Scientist: The target is a DUF1922 domain-containing protein from a Candidatus Bathyarchaeota archaeon: MKASSRKRYGIFRCRKCGGFNLAQLNFKTKTCPYCGARNSLSKVKFLAYASTWRAASEAVRRLKRLNK

The starting antibody Fv, numbered sequentially along each chain, is: VH: QVQLLESGGKLVKPGGSLRLSCAASGFTFSNFHMIWIRQAPGKGLEWISYIKHDGSRKIYADSLMGRFTISRDNAKNSLYLQMNSLRTEDTAVYYCARDLIQVGPAWDPDDYGQHWGQGTLVTVSS VL: DIVMTQSPLSLPVTPGEPASISCRSSQSLLLDSGVSALEWYLQKPGQSPQLLIYLTEVLISGVPDRFSGSGSGTDFTLKISRVEAEDAGVYYCMQSLQYPYTFGGGTKVEIK

Structure prediction before any mutation:
Amino acid sequence: MKASSRKRYGIFRCRKCGGFNLAQLNFKTKTCPYCGARNSLSKVKFLAYASTWRAASEAVRRLKRLNK
Amino acid sequence: QVQLLESGGKLVKPGGSLRLSCAASGFTFSNFHMIWIRQAPGKGLEWISYIKHDGSRKIYADSLMGRFTISRDNAKNSLYLQMNSLRTEDTAVYYCARDLIQVGPAWDPDDYGQHWGQGTLVTVSS
Amino acid sequence: DIVMTQSPLSLPVTPGEPASISCRSSQSLLLDSGVSALEWYLQKPGQSPQLLIYLTEVLISGVPDRFSGSGSGTDFTLKISRVEAEDAGVYYCMQSLQYPYTFGGGTKVEIK
Repeated sequence: MKASSRKRYGIFRCRKCGGFNLAQLNFKTKTCPYCGARNSLSKVKFLAYASTWRAASEAVRRLKRLNK
Repeated sequence: QVQLLESGGKLVKPGGSLRLSCAASGFTFSNFHMIWIRQAPGKGLEWISYIKHDGSRKIYADSLMGRFTISRDNAKNSLYLQMNSLRTEDTAVYYCARDLIQVGPAWDPDDYGQHWGQGTLVTVSS
Repeated sequence: DIVMTQSPLSLPVTPGEPASISCRSSQSLLLDSGVSALEWYLQKPGQSPQLLIYLTEVLISGVPDRFSGSGSGTDFTLKISRVEAEDAGVYYCMQSLQYPYTFGGGTKVEIK
């Protein structure tokens, strides 16, 4: 049971609403928490990958700092 | 595709002034914070200035000692660097870049990552 | 200013072999989240720099997964598991904890 430590999480934008989503890459889909659309992870365009949820979450926070 | 094109680099005598421009295309320029980075010949990279997407916040490296001014014109998709009181140590290739990882609004799905221009050379010499 | 120190200055590597680059900061780069604000860039010959790794370990899409970043606080490493010819260039670390952002002195990777 050895997942790659470099790529456990991916960051993408929901195909319907464009909201930033974090997904565990061992799943096949991610339901967007903003609009409810189900995104197939094989069809989304990932922006970046992280080995920890903490790093992925911090990356998303920084992506949203257009208002700072 | 995202493009950034710097211009205005040339030979200037110490004490002179020069204005650099950076033309942006292929993305919604007004959504992005922008930076200038320079690289002296044969040397490493130096971050020098930042401007917020709406121009409301500007930050400068202390090494500039107040001699440079960053500005932007969102209607013209242009970023500027006004350089005054130039010194020989300001000799460098100057890059404009989108600030550290940003993505545009949802309607621009390919508008992500950090992009740099090709650079423009400023030479400060007697 | 935060001083960033890289080693080695030059790194000749045979294709297919691993490479490892070290970066040390003069003060901790930890954010409140426990993530360290450390980036890795590659400047290939004749090109502008490109971002490879964000926040110590976040791999930018389009960057080959043979690249990985690790470390925390003040000590950081970029690893290339199997170096390819296209990996040649100068690698820079950068801290993004506080302005002014500052770069390491660079590590030149040469393919032999």

Colleague: All structures and binding outcomes here are computed predictions, not measurements.

Scientist: What happens with VH p.His33Leu, VH p.Asp108Glu and VL p.Glu57Phe?

Colleague: Predicted binding is far weaker. VH His33 hydrogen-bonds to the backbone of target Arg65 and Leu66, and VL Glu57 to target Ser51 and Thr52. Their nonpolar replacements keep only packing, which may explain the drop. VH 108 has no steady contact either way.

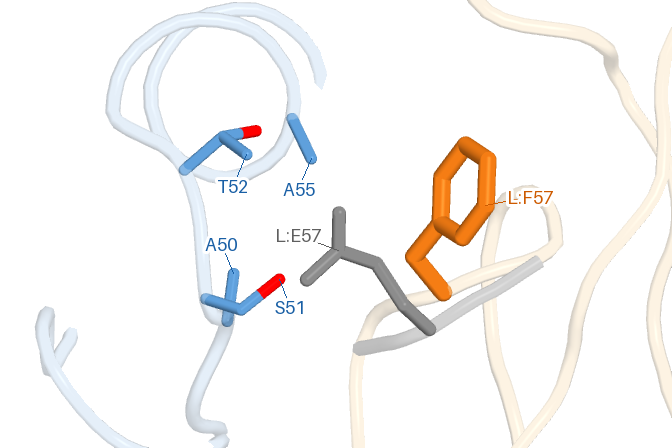
VL p.Glu57Phe beside target Ser51, Thr52 and Ala55, with the old side chain gray, the new one orange and target residues blue. Dashes in these pictures mark polar contacts in a single prediction; the discussion ignores those that don't recur across predictions.

Scientist: And VH p.Tyr50Phe with VH p.Asp110Tyr?

Colleague: The variant ranks about level, so the start remains the template. VH 50 loses a faint touch on target Lys68, and VH 110 loses its salt bridge to target Lys45, which therefore seems dispensable.

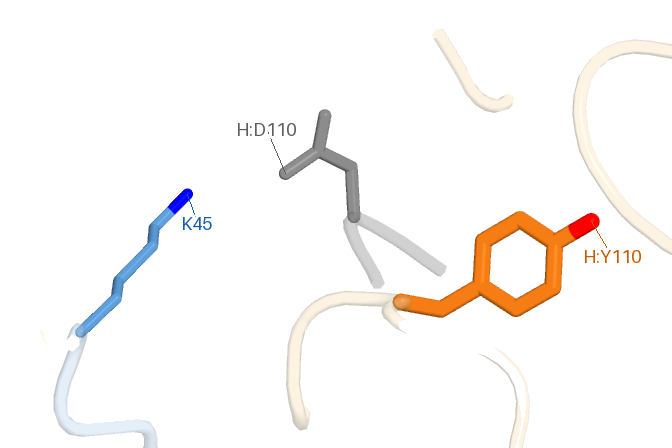
VH p.Asp110Tyr with target Lys45.

Scientist: What about VH p.Leu100Phe and VH p.Pro109Lys, in CDR-H3?

Colleague: Predicted affinity rises, making this the template. VH Phe100 reaches target Leu63, a hydrophobic contact the leucine lacks. VH 109 has no steady contact before or after, though removing proline could alter the loop. Neither swap can be credited alone.

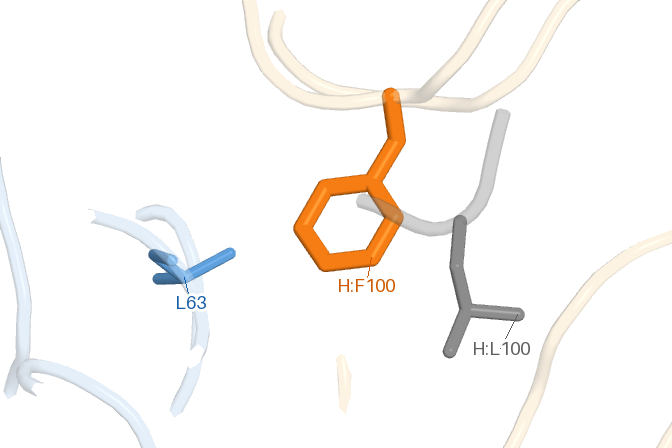
VH p.Leu100Phe near target Leu63, with the old binder laid onto the new pose.

Scientist: How do VH p.Tyr112Ile and VL p.Leu55Tyr fare?

Colleague: They rank much lower. VH 112 trades target Lys45 for Leu63, keeping Leu47. VL Leu55 nestles against Glu58, Ala59 and Arg62 on the target helix; tyrosine adds a hydrogen bond to Arg62 but loses Ala59. Perhaps the ring fits that spot poorly.

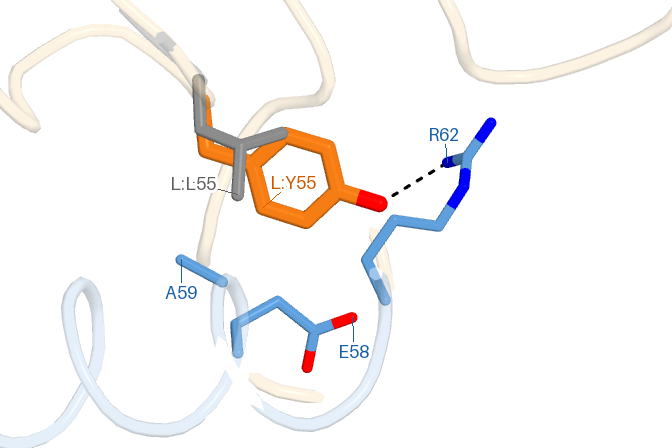
VL p.Leu55Tyr with target Glu58, Ala59 and Arg62.

Scientist: Take VL p.Val35Asn with VL p.Leu59Thr.

Colleague: The calculation strongly disfavors them. VL 35 still lies against target Arg54 and Glu58, and VL 59 keeps its backbone pairing with target Tyr49. Both become more polar, and some contacts slip elsewhere, but nothing clearly explains so large a drop.

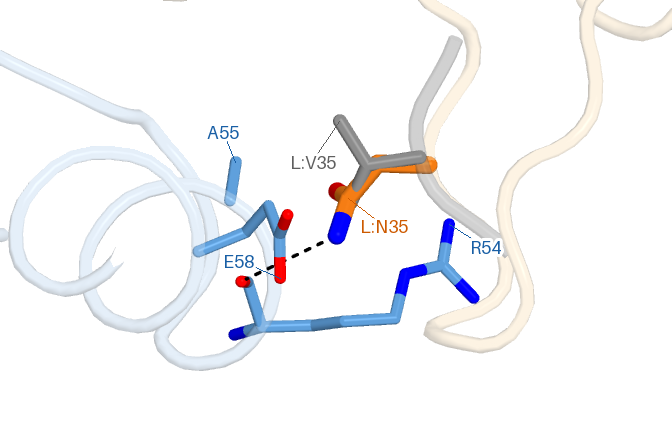
VL p.Val35Asn with target Arg54, Ala55 and Glu58.

Scientist: And VH p.Asp111Trp, VL p.Gly34Arg and VL p.Leu59Thr?

Colleague: Predicted affinity falls. VH 111 exchanges a salt bridge with target Lys45 for broad hydrophobic contact, including target Ile11, Leu47 and Leu63. VL Arg34 puts positive charge near target Arg54, which glycine only grazes, so repulsion may offset that packing. VL Thr59 keeps its backbone pairing and touches target Lys7.

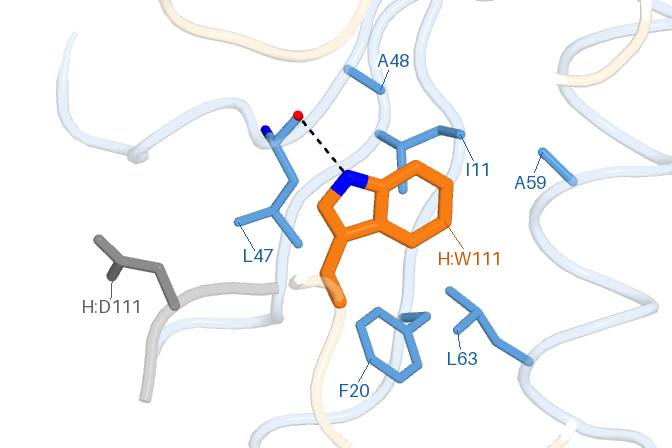
VH p.Asp111Trp near target Ile11, Leu47 and Leu63, with the old binder laid onto the new pose.

Scientist: What of VH p.Trp107Leu, VL p.Ser33Val and VL p.Leu55Phe?

Colleague: That variant ranks far lower and has no reliable pose, so its contacts are unknown. In the template, VH Trp107 touches target Gly18, and VL Ser33 hydrogen-bonds to target Glu58, which valine's side chain cannot do. VL 55 again receives a ring where leucine meets the helix.

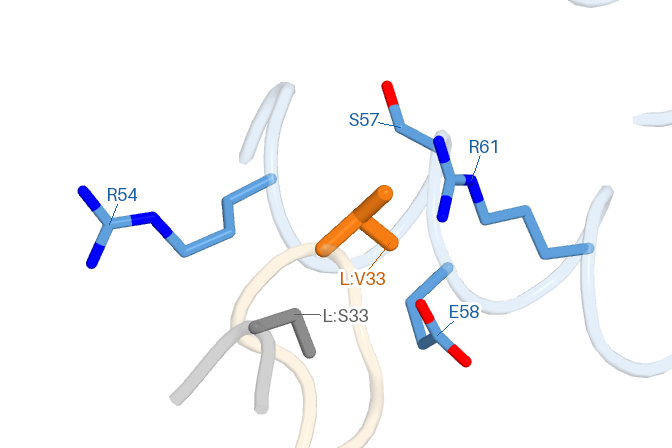
VL p.Ser33Val with target Arg54, Glu58 and Arg61.

Scientist: Consider VH p.Gly104Ile, VL p.Tyr54Val and VL p.Val58Phe.

Colleague: Predicted binding weakens sharply, and the pose is too uncertain to read. In the template, VH Gly104's backbone bonds to target Arg13, VL Tyr54 covers target Ala59 and Arg62, and VL Val58 meets target Ala55. Such large size changes could spoil a close fit.

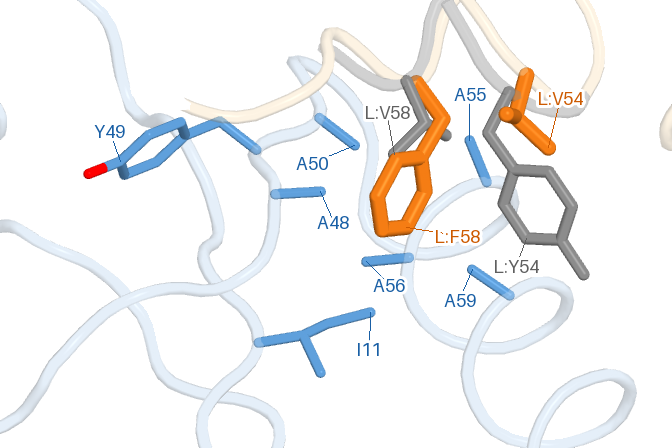
VL p.Val58Phe and VL p.Tyr54Val near target Ala55 and Ala59.

Scientist: How about VH p.Gln102Tyr, VL p.Ala37Gln and VL p.Glu57Asn?

Colleague: They are heavily disfavored by the calculation. VH 102 trades a backbone hydrogen bond to target Asn67 for contact with target Phe20, while VL 37 still only brushes target Arg62. The shorter VL Asn57 loses glutamate's bond to target Ser51 and its packing against Ala55, so polarity alone may not suffice there.

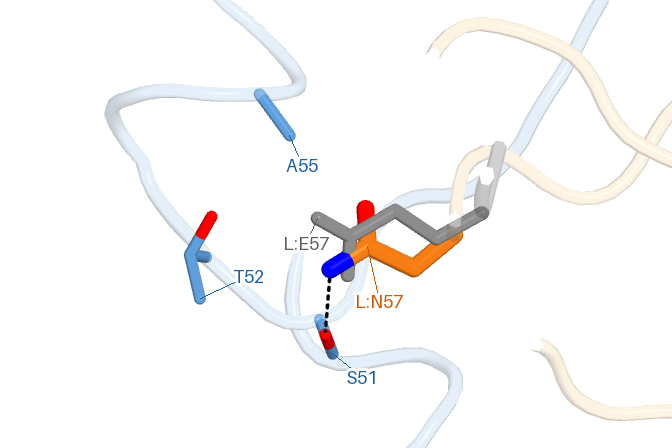
VL p.Glu57Asn with target Ser51, Thr52 and Ala55.

Scientist: And VL p.Leu31Pro with VL p.Tyr101Ala?

Colleague: Predicted affinity falls steeply. VL 31 stops resting against target Glu58, and VL 101 loses a light touch on target Arg62. VL Ser96 also loses a bond to that arginine, suggesting that the loops around the helix are disturbed.

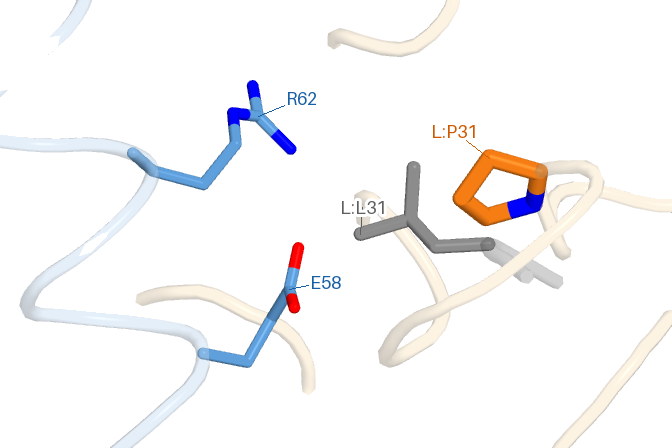
VL p.Leu31Pro with target Glu58 and Arg62.

Scientist: What do VH p.Asp111Thr and VL p.Ser96Asn do?

Colleague: The variant ranks lower. Uncharged VH Thr111 loses the salt bridge to target Lys45. VL Ser96 holds target Arg62 through side-chain and backbone hydrogen bonds, whereas the larger asparagine hardly reaches it. Either loss could matter.

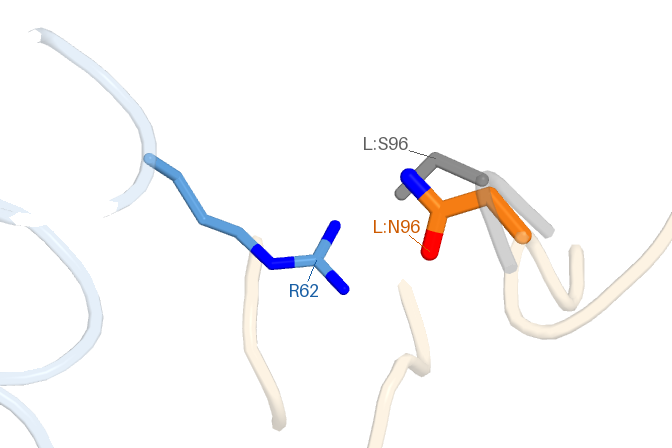
VL p.Ser96Asn with target Arg62.

Scientist: Take VH p.Asp99Thr with VH p.Ile101Val.

Colleague: Predicted binding is stronger, and this becomes the template. VH 99 gives up only a glancing contact with target Leu66. VH Val101 keeps isoleucine's contacts with target Phe20 and Leu63 and adds Leu66. The smaller side chain may settle better into this hydrophobic patch, though either swap could be responsible.

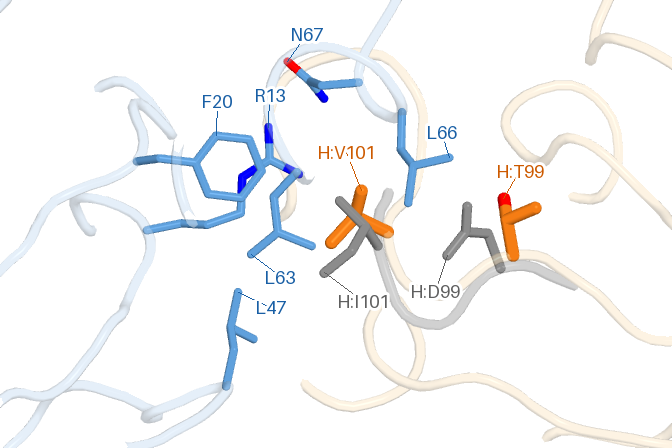
VH p.Ile101Val and VH p.Asp99Thr near target Phe20, Leu63 and Leu66.

Scientist: What about VH p.Phe100Leu, VH p.Tyr112Asp and VL p.Leu59Trp?

Colleague: The calculation favors them, so they form the new template. VH 112 gives up contact with target Lys45, but its new negative charge forms a salt bridge to target Arg13. VL Trp59 keeps the backbone pairing and spreads its ring over target Arg6, Lys7, Tyr49 and Ala50. Both plausibly help. VH 100, leucine again, loses target Leu47 but keeps Leu63, so phenylalanine seems unnecessary here.

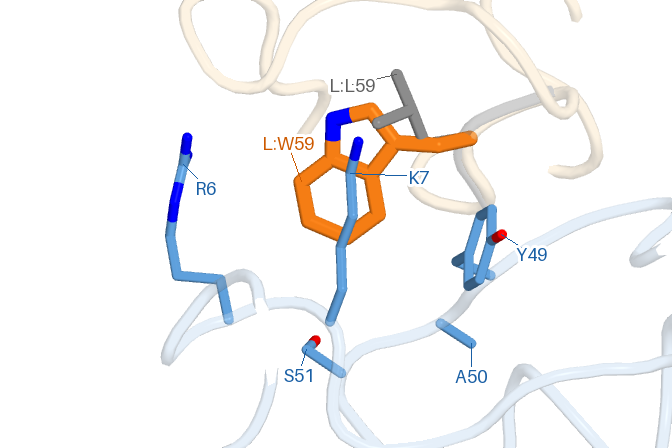
VL p.Leu59Trp with target Arg6, Lys7, Tyr49 and Ala50.

Scientist: And VH p.Gly104Asn, VH p.Asp112Trp and VL p.Ser61Tyr?

Colleague: Predicted binding is weaker. VH 104 loses its backbone bonds to target Arg13 and Asn67, and VH 112 trades the Arg13 salt bridge for hydrophobic contacts. VL Tyr61 still pairs with target Leu47 and now leans on Phe46, but lacks serine's hydrogen bond to that residue's backbone. Added packing apparently fails to repay the polar losses.

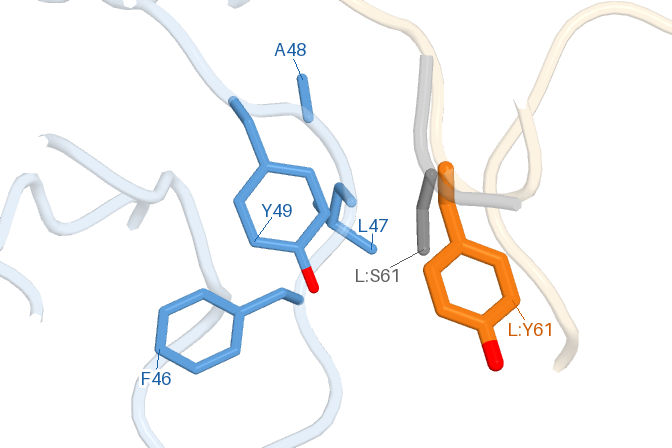
VL p.Ser61Tyr with target Phe46 and Leu47.

Scientist: How do VL p.Val58Ile and VL p.Ile60Met compare?

Colleague: Predicted affinity is essentially unchanged, and the template stays. VL 58 keeps target Ala55 but loses Ala59, while VL 60 still just skims target Leu47 and Ala48. These mild hydrophobic swaps seem tolerated.

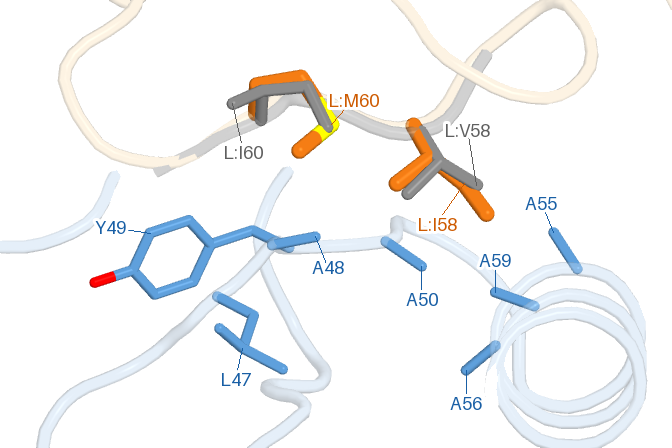
VL p.Val58Ile and VL p.Ile60Met near target Leu47, Ala48, Ala55 and Ala59.

Scientist: What about VH p.Gly104Asn with VL p.Leu97Glu?

Colleague: The ranking holds about steady, leaving the template in place. VH Asn104 again loses glycine's backbone bonds, and VL Glu97, like leucine, only grazes target Arg62, forming no salt bridge. This suggests that the earlier drop with VH Asn104 owes more to its accompanying swaps.

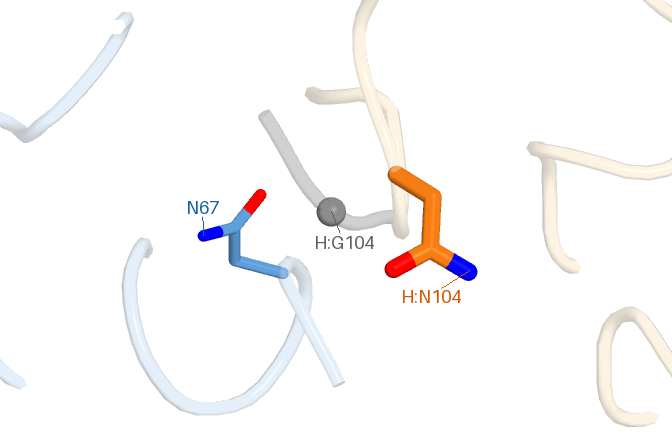
VH p.Gly104Asn with target Asn67.

Scientist: Which design is best overall?

Colleague: The one carrying VH p.Asp99Thr, p.Ile101Val, p.Pro109Lys and p.Tyr112Asp, plus VL p.Leu59Trp. It ranks far higher than the start, with a confidently predicted interface: VH: QVQLLESGGKLVKPGGSLRLSCAASGFTFSNFHMIWIRQAPGKGLEWISYIKHDGSRKIYADSLMGRFTISRDNAKNSLYLQMNSLRTEDTAVYYCARTLVQVGPAWDKDDDGQHWGQGTLVTVSS VL: DIVMTQSPLSLPVTPGEPASISCRSSQSLLLDSGVSALEWYLQKPGQSPQLLIYLTEVWISGVPDRFSGSGSGTDFTLKISRVEAEDAGVYYCMQSLQYPYTFGGGTKVEIK

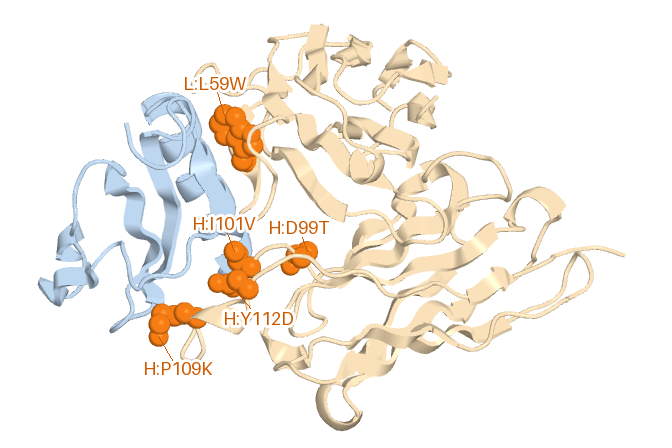
The whole final complex, target pale blue and binder pale orange, with side chains that differ from the start as orange spheres.

Scientist: What does this target want from a binder?

Colleague: The predictions favor compact hydrophobic side chains at VH 100 and 101 against the target patch of Phe20, Leu63 and Leu66, with aspartate at VH 112 beside target Arg13. Along the target strand, they favor backbone pairing from VL 59 and 61 to Tyr49 and Leu47, with tryptophan at VL 59 and serine at VL 61.

On the target helix, they favor aliphatic side chains at VL 31, 35, 55 and 58, and serines at VL 33 and 96 bonding to target Glu58 and Arg62. VH His33 and VL Glu57 also look worth keeping.

Variants with rings at VL 55, 57 or 58, proline at VL 31, or positive charge near target Arg54 are disfavored by the calculation. Every swap comes with others, however, so these preferences remain inferences.